# Designing a minibinder against toxin ParE1

The target is toxin ParE1 from Flavobacterium sp. J372.

Target sequence: MQYIISEKATEDLEQIWQYTYLQWSEHQADKYYSLLIQKIELIAQNAAIGRRMDDIKEGYRYLTVGSHIIFYKNSEDEAVTIIRILHQRMDIPNRLKDG

Starting design: DKKFTKAVAQLLNDREFMRKYGMDPDDVFRLAMRYPKDYLEAGDITLKELAKIVAKRYPEFSEETIEKVFKELNRRYKELLAQ

This is the structural model for those sequences.
């Protein structure tokens, strides 16, 4: 199963990489990014791995990785779309509207 | 820089590009984070020369791989800037 990383999720990844680089190191930033992409690939293999969240946003699922949460949905063409990757302390409902 | 992010997203979702050169999204993103988007408009250094510099610092990537990612990212970014 294929996946699409949305523009906003790409921005989230860039910001996470930059934050990790500044707080820890270039090596840790690469390592954490690799973990996130590994989990995205697992989601693409089995979209049911994440929890449903229809009460907040219909059709969405989420998977927690480290301090972040990957939000995704199934597309009509059977691809998984990665919508956002947000820190667990963020205002999730507000951030999922349109950014 | 929303247009640069869009170029990165386009490349991350381009399975044909990655298959052609044996790359994965980890390779593409890591190189995108090392792409000096501010320097390419200066015109004093080619992407091939830049790839040589980057390859010395990041020996896990070949010059050829770096050059290919930078050229494609540069093409997409410039196209979006022209819109």
């Amino acid at each position: 199963m294929q996946y699409i990383i949305s523009e906003k999720a790409t921005e989230d990844l860039e910001q996470i990489w930059q934050y990790t680089y500044l707080q820890w190191s270039e090596h840790q930033a690469d390592k954490y990014y690799s973990l996130l992409i590994q989990k995205i690939e697992l989601i693409a293999q089995n979209a049911a791995i994440g929890r449903r969240m229809d009460d907040i946003k219909e059709g969405y699922r989420y998977l927690t990785v480290g301090s972040h949460i990957i939000f995704y949905k199934n597309s009509e063409d059977e691809a998984v779309t990665i919508i956002r990757i947000l820190h667990q302390r963020m205002d999730i409902p507000n951030r999922l509207k349109d950014g | 820089d929303k247009k640069f992010t869009k170029a990165v997203a386009q490349l991350l979702n381009d399975r044909e590009f990655m298959r052609k050169y044996g790359m994965d999204p980890d390779d593409v993103f890591r190189l995108a984070m090392r792409y000096p988007k501010d320097y390419l408009e200066a015109g004093d250094i080619t992407l091939k020369e830049l790839a040589k510099i980057v390859a010395k610092r990041y020996p896990e990537f070949s010059e050829e791989t770096i050059e290919k990612v930078f050229k494609e990212l540069n093409r997409r970014y410039k196209e979006l800037l022209a819109q």

Every structure and binding effect described here is a computed prediction, and nothing has been measured.

## 1. Y58->F

What happens when the binder's loop tyrosine loses its hydroxyl through Y58->F?

Result: The modelled interaction gets weaker, and the starting design remains the incumbent. Y58 rests against target E26 and hydrogen-bonds to it. Phenylalanine keeps the ring but cannot donate that bond, and it only grazes E26, so the hydroxyl probably matters here. Elsewhere, binder R34 gains packing on target W17, while binder R15 loses its packing on target Y3.

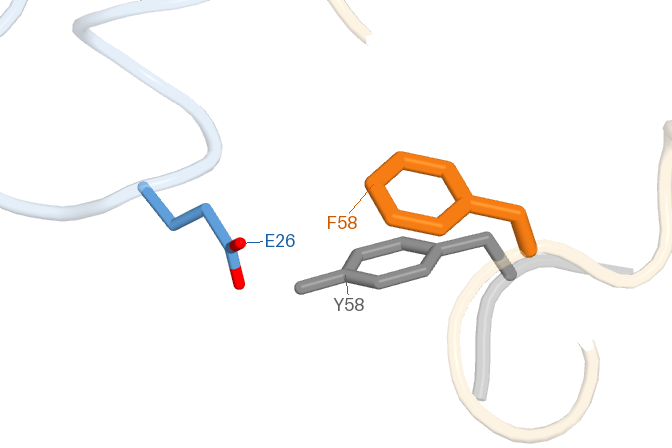
Y58->F beside target E26, with the old side chain in gray, the new one in orange and target residues in blue. Only one of the repeated predictions is pictured each time, with dashes for its possible hydrogen bonds; the text goes by what most predictions agree on, which may be fewer bonds.

## 2. P36->K

How does the binder respond to a flexible, positive loop residue, P36->K?

Result: It performs about the same in silico, so the incumbent stays. P36 has no lasting target contact, and the lysine merely brushes target Q18. Binder K37 picks up target W17 and Y21, and binder D26 packs on target S34. However, binder Y58 lets go of target E26, and binder P25 loses its backbone hydrogen bond to target Y33. The gains and losses may cancel.

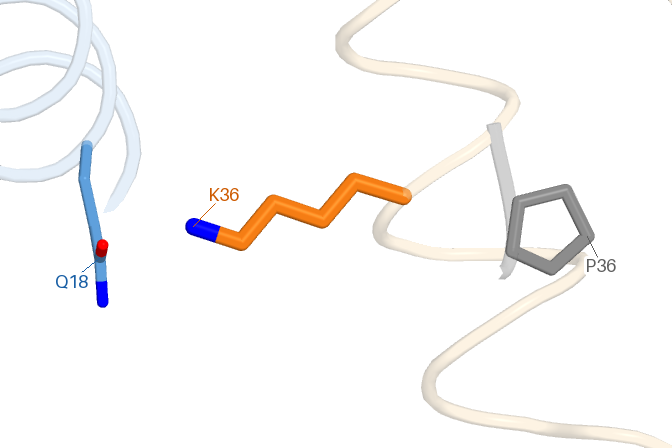
P36->K near target Q18.

## 3. V8->T + R15->L + R30->Y

What comes of swapping residues in the binder's first three helices, V8->T + R15->L + R30->Y?

Result: The design underperforms badly in silico and is dropped. It cannot be placed reliably on the target, so only the old contacts are known. V8 packs on target T10, R15 lies against target Y3 and hydrogen-bonds to its backbone, and R30 forms a salt bridge with target D30. The swaps make the first position more polar and remove two positive charges, but their effects cannot be separated.

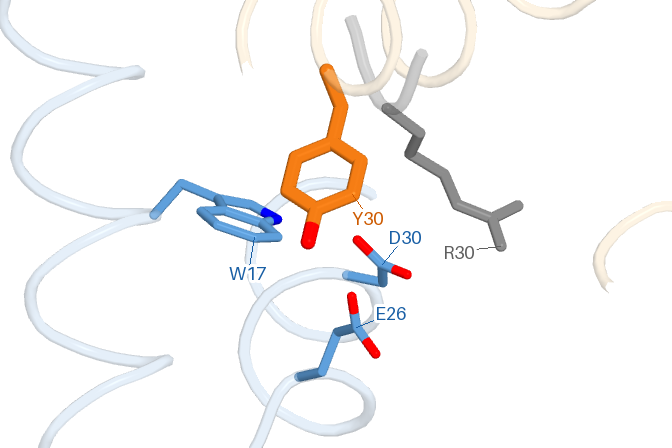
R30->Y with target W17, E26 and D30, the variant laid onto the earlier design's pose.

## 4. Y58->K

What does a positive charge do in place of the binder's loop tyrosine, Y58->K?

Result: The modelled interaction weakens, and the swap is not kept. The lysine forms a salt bridge with target D30 but gives up the tyrosine's hydrogen bond and packing with target E26. An exposed, flexible charge pair seems a poor trade for a ring that offers both surface and a hydroxyl.

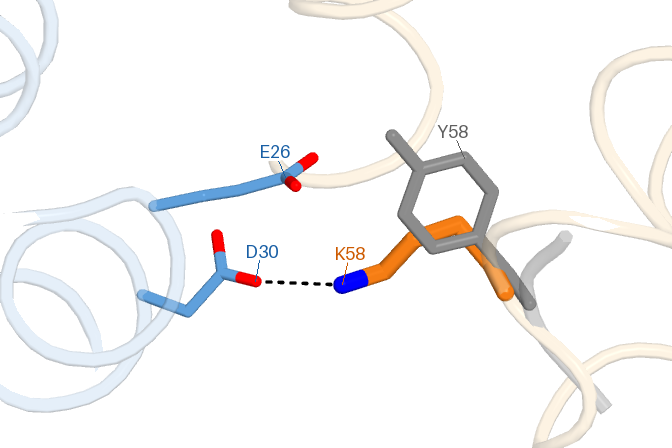
Y58->K with target E26 and D30.

## 5. T5->H

How does T5->H, in the binder's first helix, affect the prediction?

Result: The modelled interaction gets far weaker, and the incumbent stands. T5 nestles among target T10, E11 and E14, hydrogen-bonding to E14. With histidine, no dependable binding arrangement emerges. The ring may be too bulky for a spot that suits a short side chain with a hydroxyl.

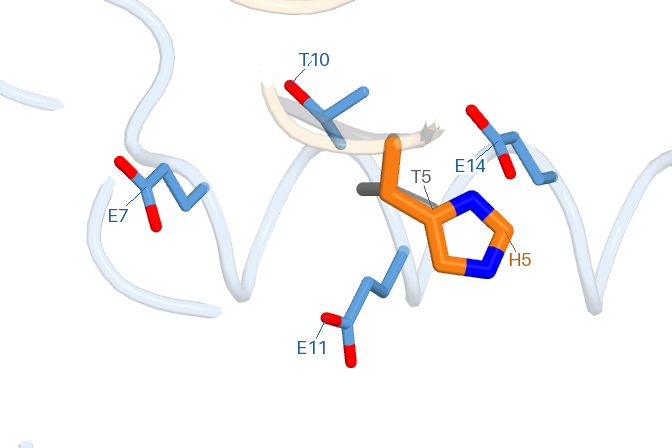
T5->H among target E7, T10, E11 and E14.

## 6. K48->E

What follows from reversing a charge in the binder's fifth helix with K48->E?

Result: This design outperforms the incumbent in silico and replaces it. Neither lysine nor glutamate makes steady contact with the target, so the contacts do not explain the gain. An effect on the binder's own fold or overall charge is possible.

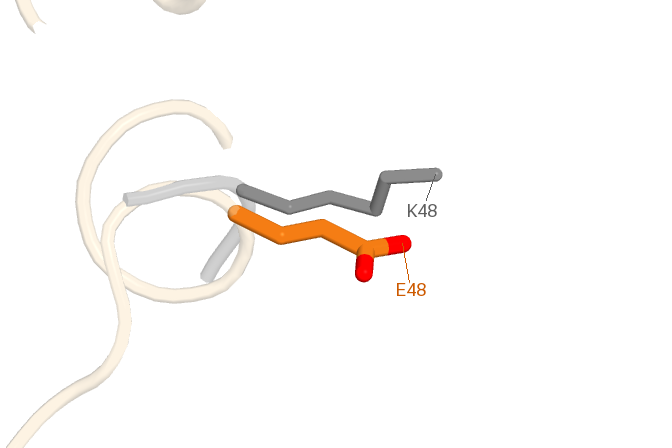
K48->E, with no target residue close enough to draw.

## 7. Y58->F

With E48 now in the binder, how does Y58->F fare?

Result: It falls far behind the incumbent in silico and is discarded. The hydrogen bond and packing with target E26 both disappear, leaving phenylalanine without a steady partner. Binder R15 and P25 also lose their packing on target Y3 and I37, respectively. A setback in both backgrounds supports the idea that the hydroxyl holds this loop against the target.

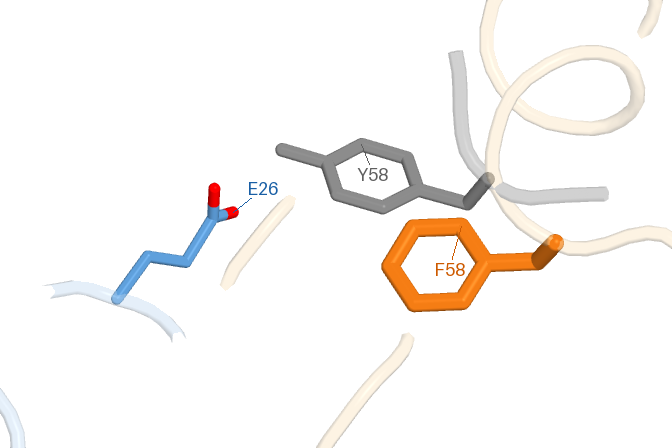
Y58->F beside target E26.

## 8. N74->H

What is the effect of N74->H in the binder's sixth helix?

Result: The modelled interaction gets stronger, making this the new incumbent, with E48 and H74. The position stays clear of the target both before and after the swap, and the contacts offer no reason for the improvement.

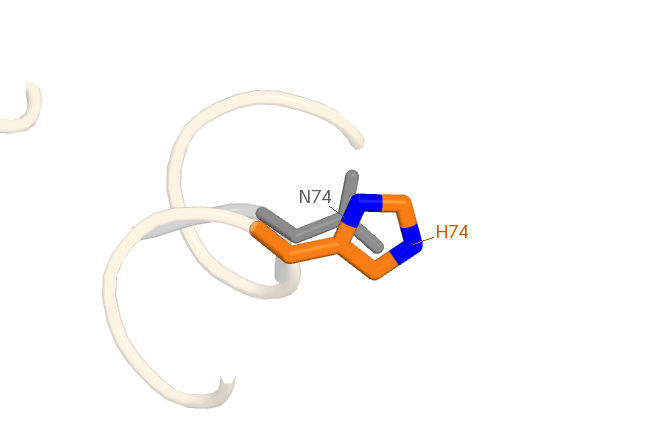
N74->H, with no target residue near enough to show.

## 9. P25->V

What happens when valine replaces the proline early in the binder's third helix, P25->V?

Result: The design underperforms in silico, so the proline stays. Valine still packs on target I37, but the backbone hydrogen bond to target Y33 is lost. Binder N13 also loses packing on target I5, while binder E60 moves away from the like-charged target D30. The missing hydrogen bond is a plausible cause, perhaps because proline's rigid ring helps position the backbone.

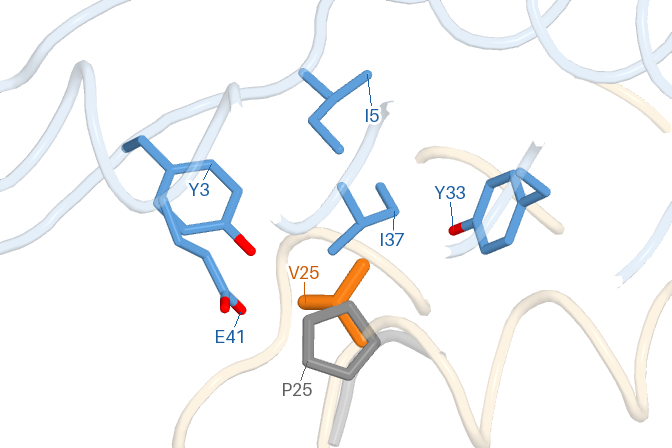
P25->V with target Y3, I5, Y33, I37 and E41.

## 10. R15->P + R30->G + Y58->F

How does the binder handle R15->P + R30->G + Y58->F together?

Result: Its modelled interaction becomes much weaker, and none of the swaps is kept. The complex is too uncertain to read new contacts from. The swaps remove the groups that bond to target Y3, D30 and E26, and proline and glycine can both unsettle helices. Y58->F is already unfavorable alone, but the share of the other two is unknown.

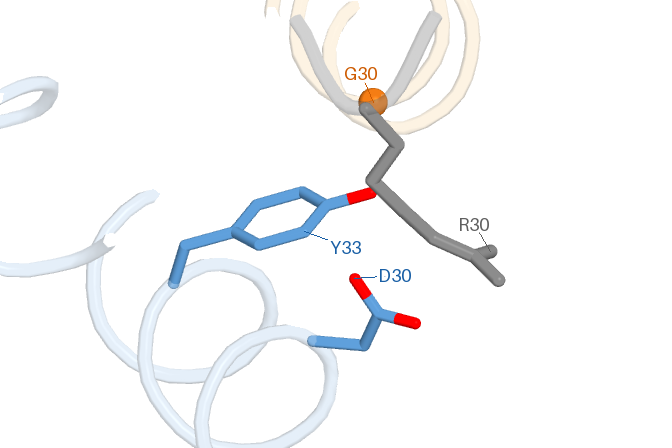
R30->G near target D30 and Y33.

## 11. R34->T

What does shortening an arginine in the binder's third helix, R34->T, do?

Result: The incumbent outperforms this design by a wide margin in silico. R34 packs against target E26 and forms salt bridges with both E26 and D30. Threonine has neither the reach nor the charge to do so, which probably explains why no trustworthy pose is found.

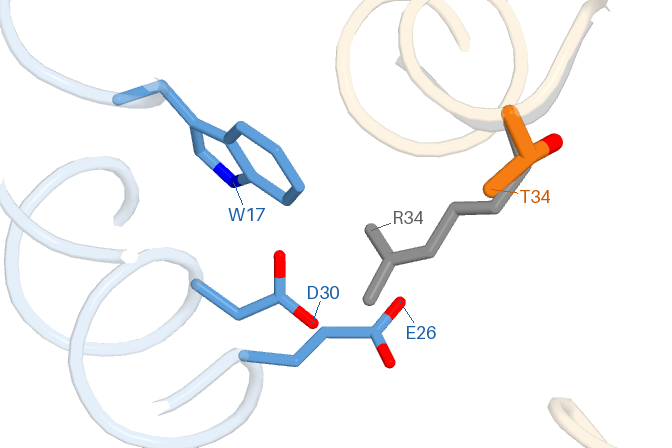
R34->T with target W17, E26 and D30.

## 12. R30->P + E41->D + P59->K

What is the combined effect of R30->P + E41->D + P59->K on the binder?

Result: The modelled interaction strengthens, and all three swaps enter the incumbent. Position 30 gives up its salt bridge and packing with target D30, and the proline packs on the ring of target Y33 instead. Binder positions 41 and 59 have no steady target contact before or after. Binder D26 shifts its packing from target Y33 to S34, and binder R34 keeps its salt bridges but loses packing on target E26.

The new nonpolar contact may help, although no swap can be credited alone. In this combination, at least, the salt bridge from position 30 is dispensable.

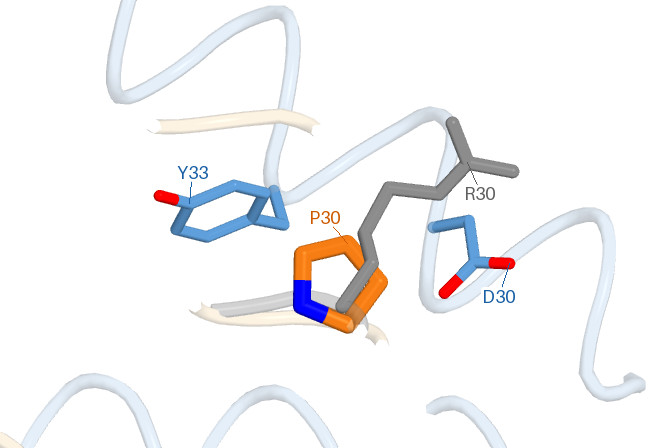
R30->P with target D30 and Y33.

## 13. R15->Y + F29->M + P30->I

How does the binder fare with R15->Y + F29->M + P30->I?

Result: It underperforms heavily in silico, and the incumbent is unchanged. No credible placement is predicted. In the incumbent, F29 sits against target L13, E14, W17 and Y33, P30 adds to the packing on Y33, and R15 bonds to the backbone of target Y3. Flexible methionine may fill the largely hydrophobic patch less well than a flat ring, but either of the other swaps could be responsible.

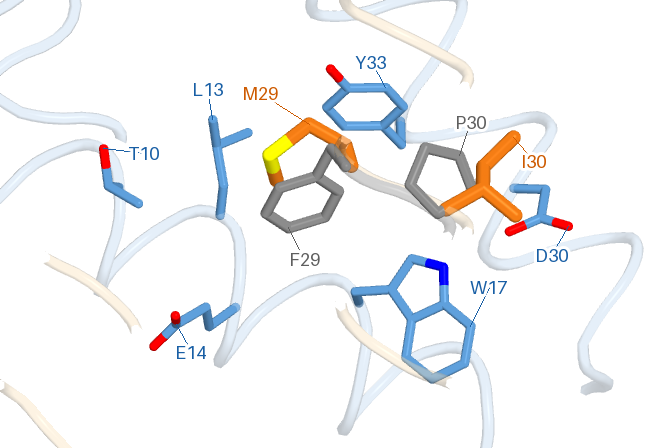
F29->M and P30->I with target L13, E14, W17 and Y33, the variant laid onto the earlier design's pose.

## 14. N13->H

What happens with N13->H, toward the end of the binder's first helix?

Result: The modelled interaction weakens sharply, and the swap is rejected. N13 packs on target I4 and hydrogen-bonds to the backbone of target I5, along a strand. With histidine, the binder's position becomes uncertain. Backbone partners demand precise geometry, which the larger ring probably cannot reproduce.

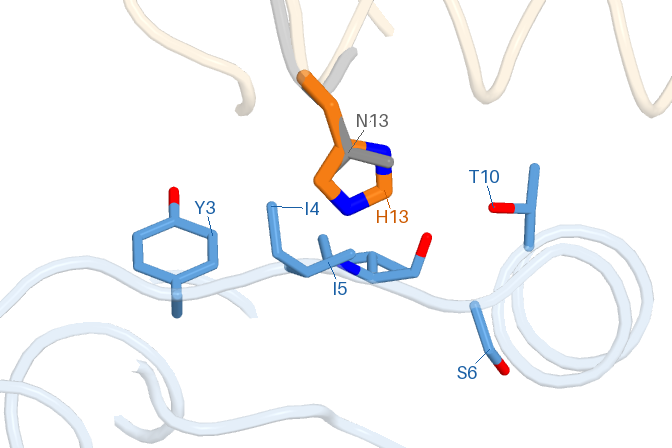
N13->H beside target Y3, I4 and I5, the variant laid onto the earlier design's pose.

## 15. E60->R

What does a charge reversal in a binder loop, E60->R, bring?

Result: The modelled interaction is essentially unchanged, and the incumbent keeps E60. The glutamate lies near target D30, a potential repulsion, but the arginine finds no steady partner. Binder Y58 leaves target E26 and hydrogen-bonds to D30 instead, while binder D26 and R34 gain packing on target I37 and E26, respectively. Removing a like-charge pair evidently need not bring a net gain.

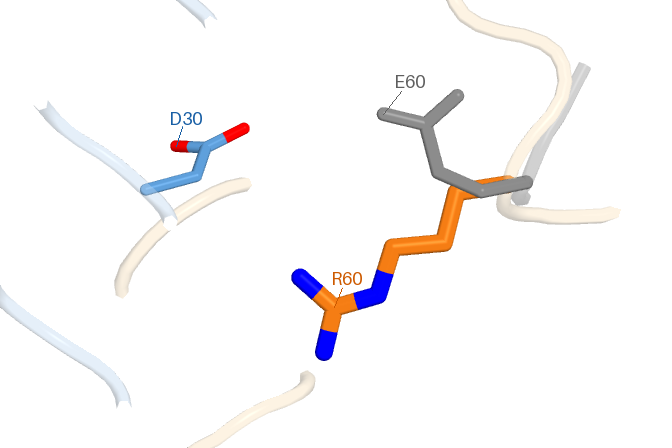
E60->R near target D30.

## 16. L12->Q + R15->E + D26->H

Where does L12->Q + R15->E + D26->H leave the binder?

Result: It lands far below the incumbent in silico and is set aside. Position 12 trades packing on target I5 for a hydrogen bond to target T10. Position 15 loses its hold on target Y3. H26 leaves target S34, hydrogen-bonds to target Y3, E41 and, through its backbone, Y33, and packs on Y3, I37 and E41.

Binder M33 and R34 gain some packing, but binder P25 loses target Y33 and I37, and binder Y58 loses its bond to target E26. The new contacts apparently fail to make up for those displaced, though no single swap can be blamed.

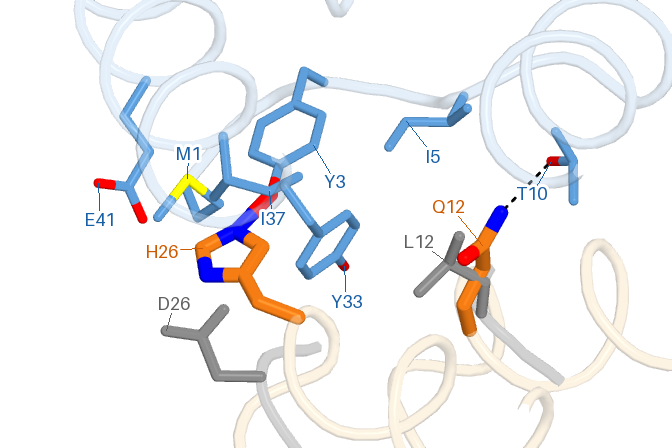
D26->H and L12->Q with target Y3, I5, T10, Y33, I37 and E41, the old binder laid onto the new pose.

## 17. P25->V

How does P25->V behave now that the binder carries P30, D41 and K59?

Result: It runs about level with the incumbent in silico and is not adopted. Valine keeps both the packing on target I37 and the backbone hydrogen bond to target Y33, although binder D26 loses packing on target S34. Compared with design 9, this suggests that keeping the backbone bond matters more than having proline itself.

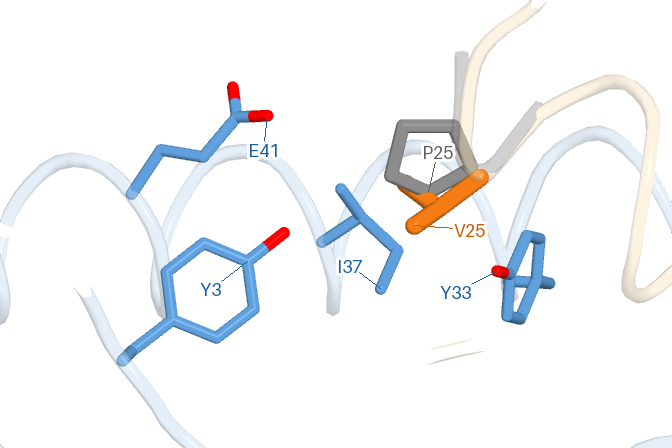
P25->V with target Y3, Y33, I37 and E41.

## 18. R34->Q

What happens when the binder takes a long, neutral side chain through R34->Q?

Result: The modelled interaction is far weaker, so arginine stays. Glutamine can hydrogen-bond but cannot replace the salt bridges to target E26 and D30, and the complex has no reliable geometry. Together with threonine in design 11, this points to a need for positive charge, arginine's reach, or both.

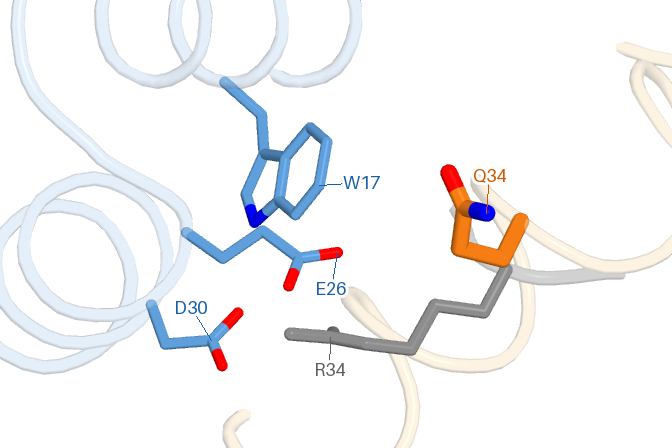
R34->Q with target W17, E26 and D30, the variant laid onto the earlier design's pose.

## 19. F4->K

What does F4->K, near the start of the binder's first helix, do?

Result: The design underperforms greatly in silico, and the incumbent holds. F4 only skims target E14, and lysine makes no steady contact despite that nearby negative charge. The binder shifts on the target, and its D26 loses packing on target S34. So light a contact hardly explains the drop; the phenylalanine may instead support the binder's own fold.

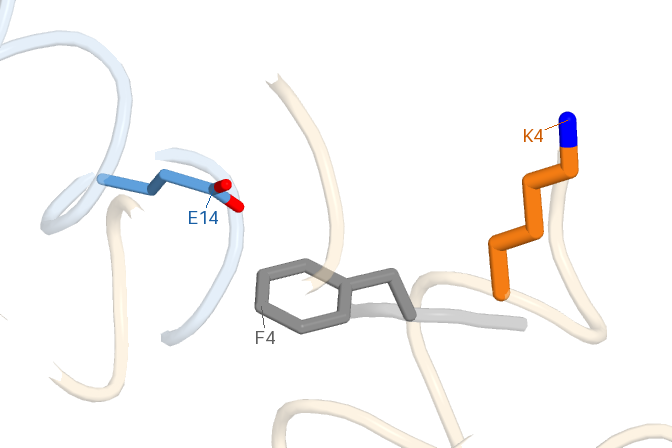
F4->K near target E14.

## The final design and what ParE1 wants

The best design overall is design 12, carrying R30->P + E41->D + K48->E + P59->K + N74->H. It far outperforms the starting design in silico, and its interface is predicted with confidence.

Final sequence: DKKFTKAVAQLLNDREFMRKYGMDPDDVFPLAMRYPKDYLDAGDITLEELAKIVAKRYKEFSEETIEKVFKELHRRYKELLAQ

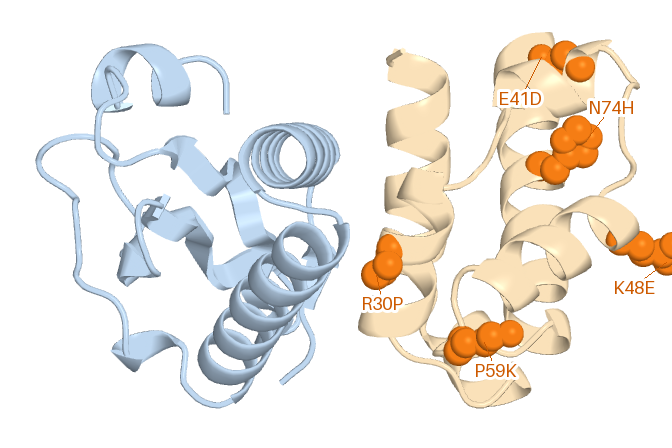
The final complex, with the target in pale blue, the binder in pale orange and the side chains that differ from the start as orange spheres.

The predictions favor keeping the original anchors, since only position 30 among the retained swaps touches the target. The clearest preferences are a small hydroxyl-bearing residue at binder position 5 for target E14, asparagine at 13 for the backbone of target I5, and arginine at 34 for target E26 and D30. Tyrosine at 58 is preferred beside that same acidic pair.

The modelled interface also rests on nonpolar packing: binder F29, P30 and M33 cover the patch formed by target L13, W17 and Y33, while V8, A9 and L12 meet target E7, T10 and I5. Binder position 25 suits a compact nonpolar residue that touches target I37 and preserves the backbone bond to Y33. Binder R15, which holds target Y3, seems worth keeping, although it and F29 are only ever changed alongside other residues.

The predictions argue against histidine at binder positions 5 and 13, a shorter neutral residue at 34, phenylalanine or lysine at 58, and lysine in place of F4. They favor preserving these fitted side chains over adding charge pairs, and exploring positions away from the interface, where gains can appear without any new contact.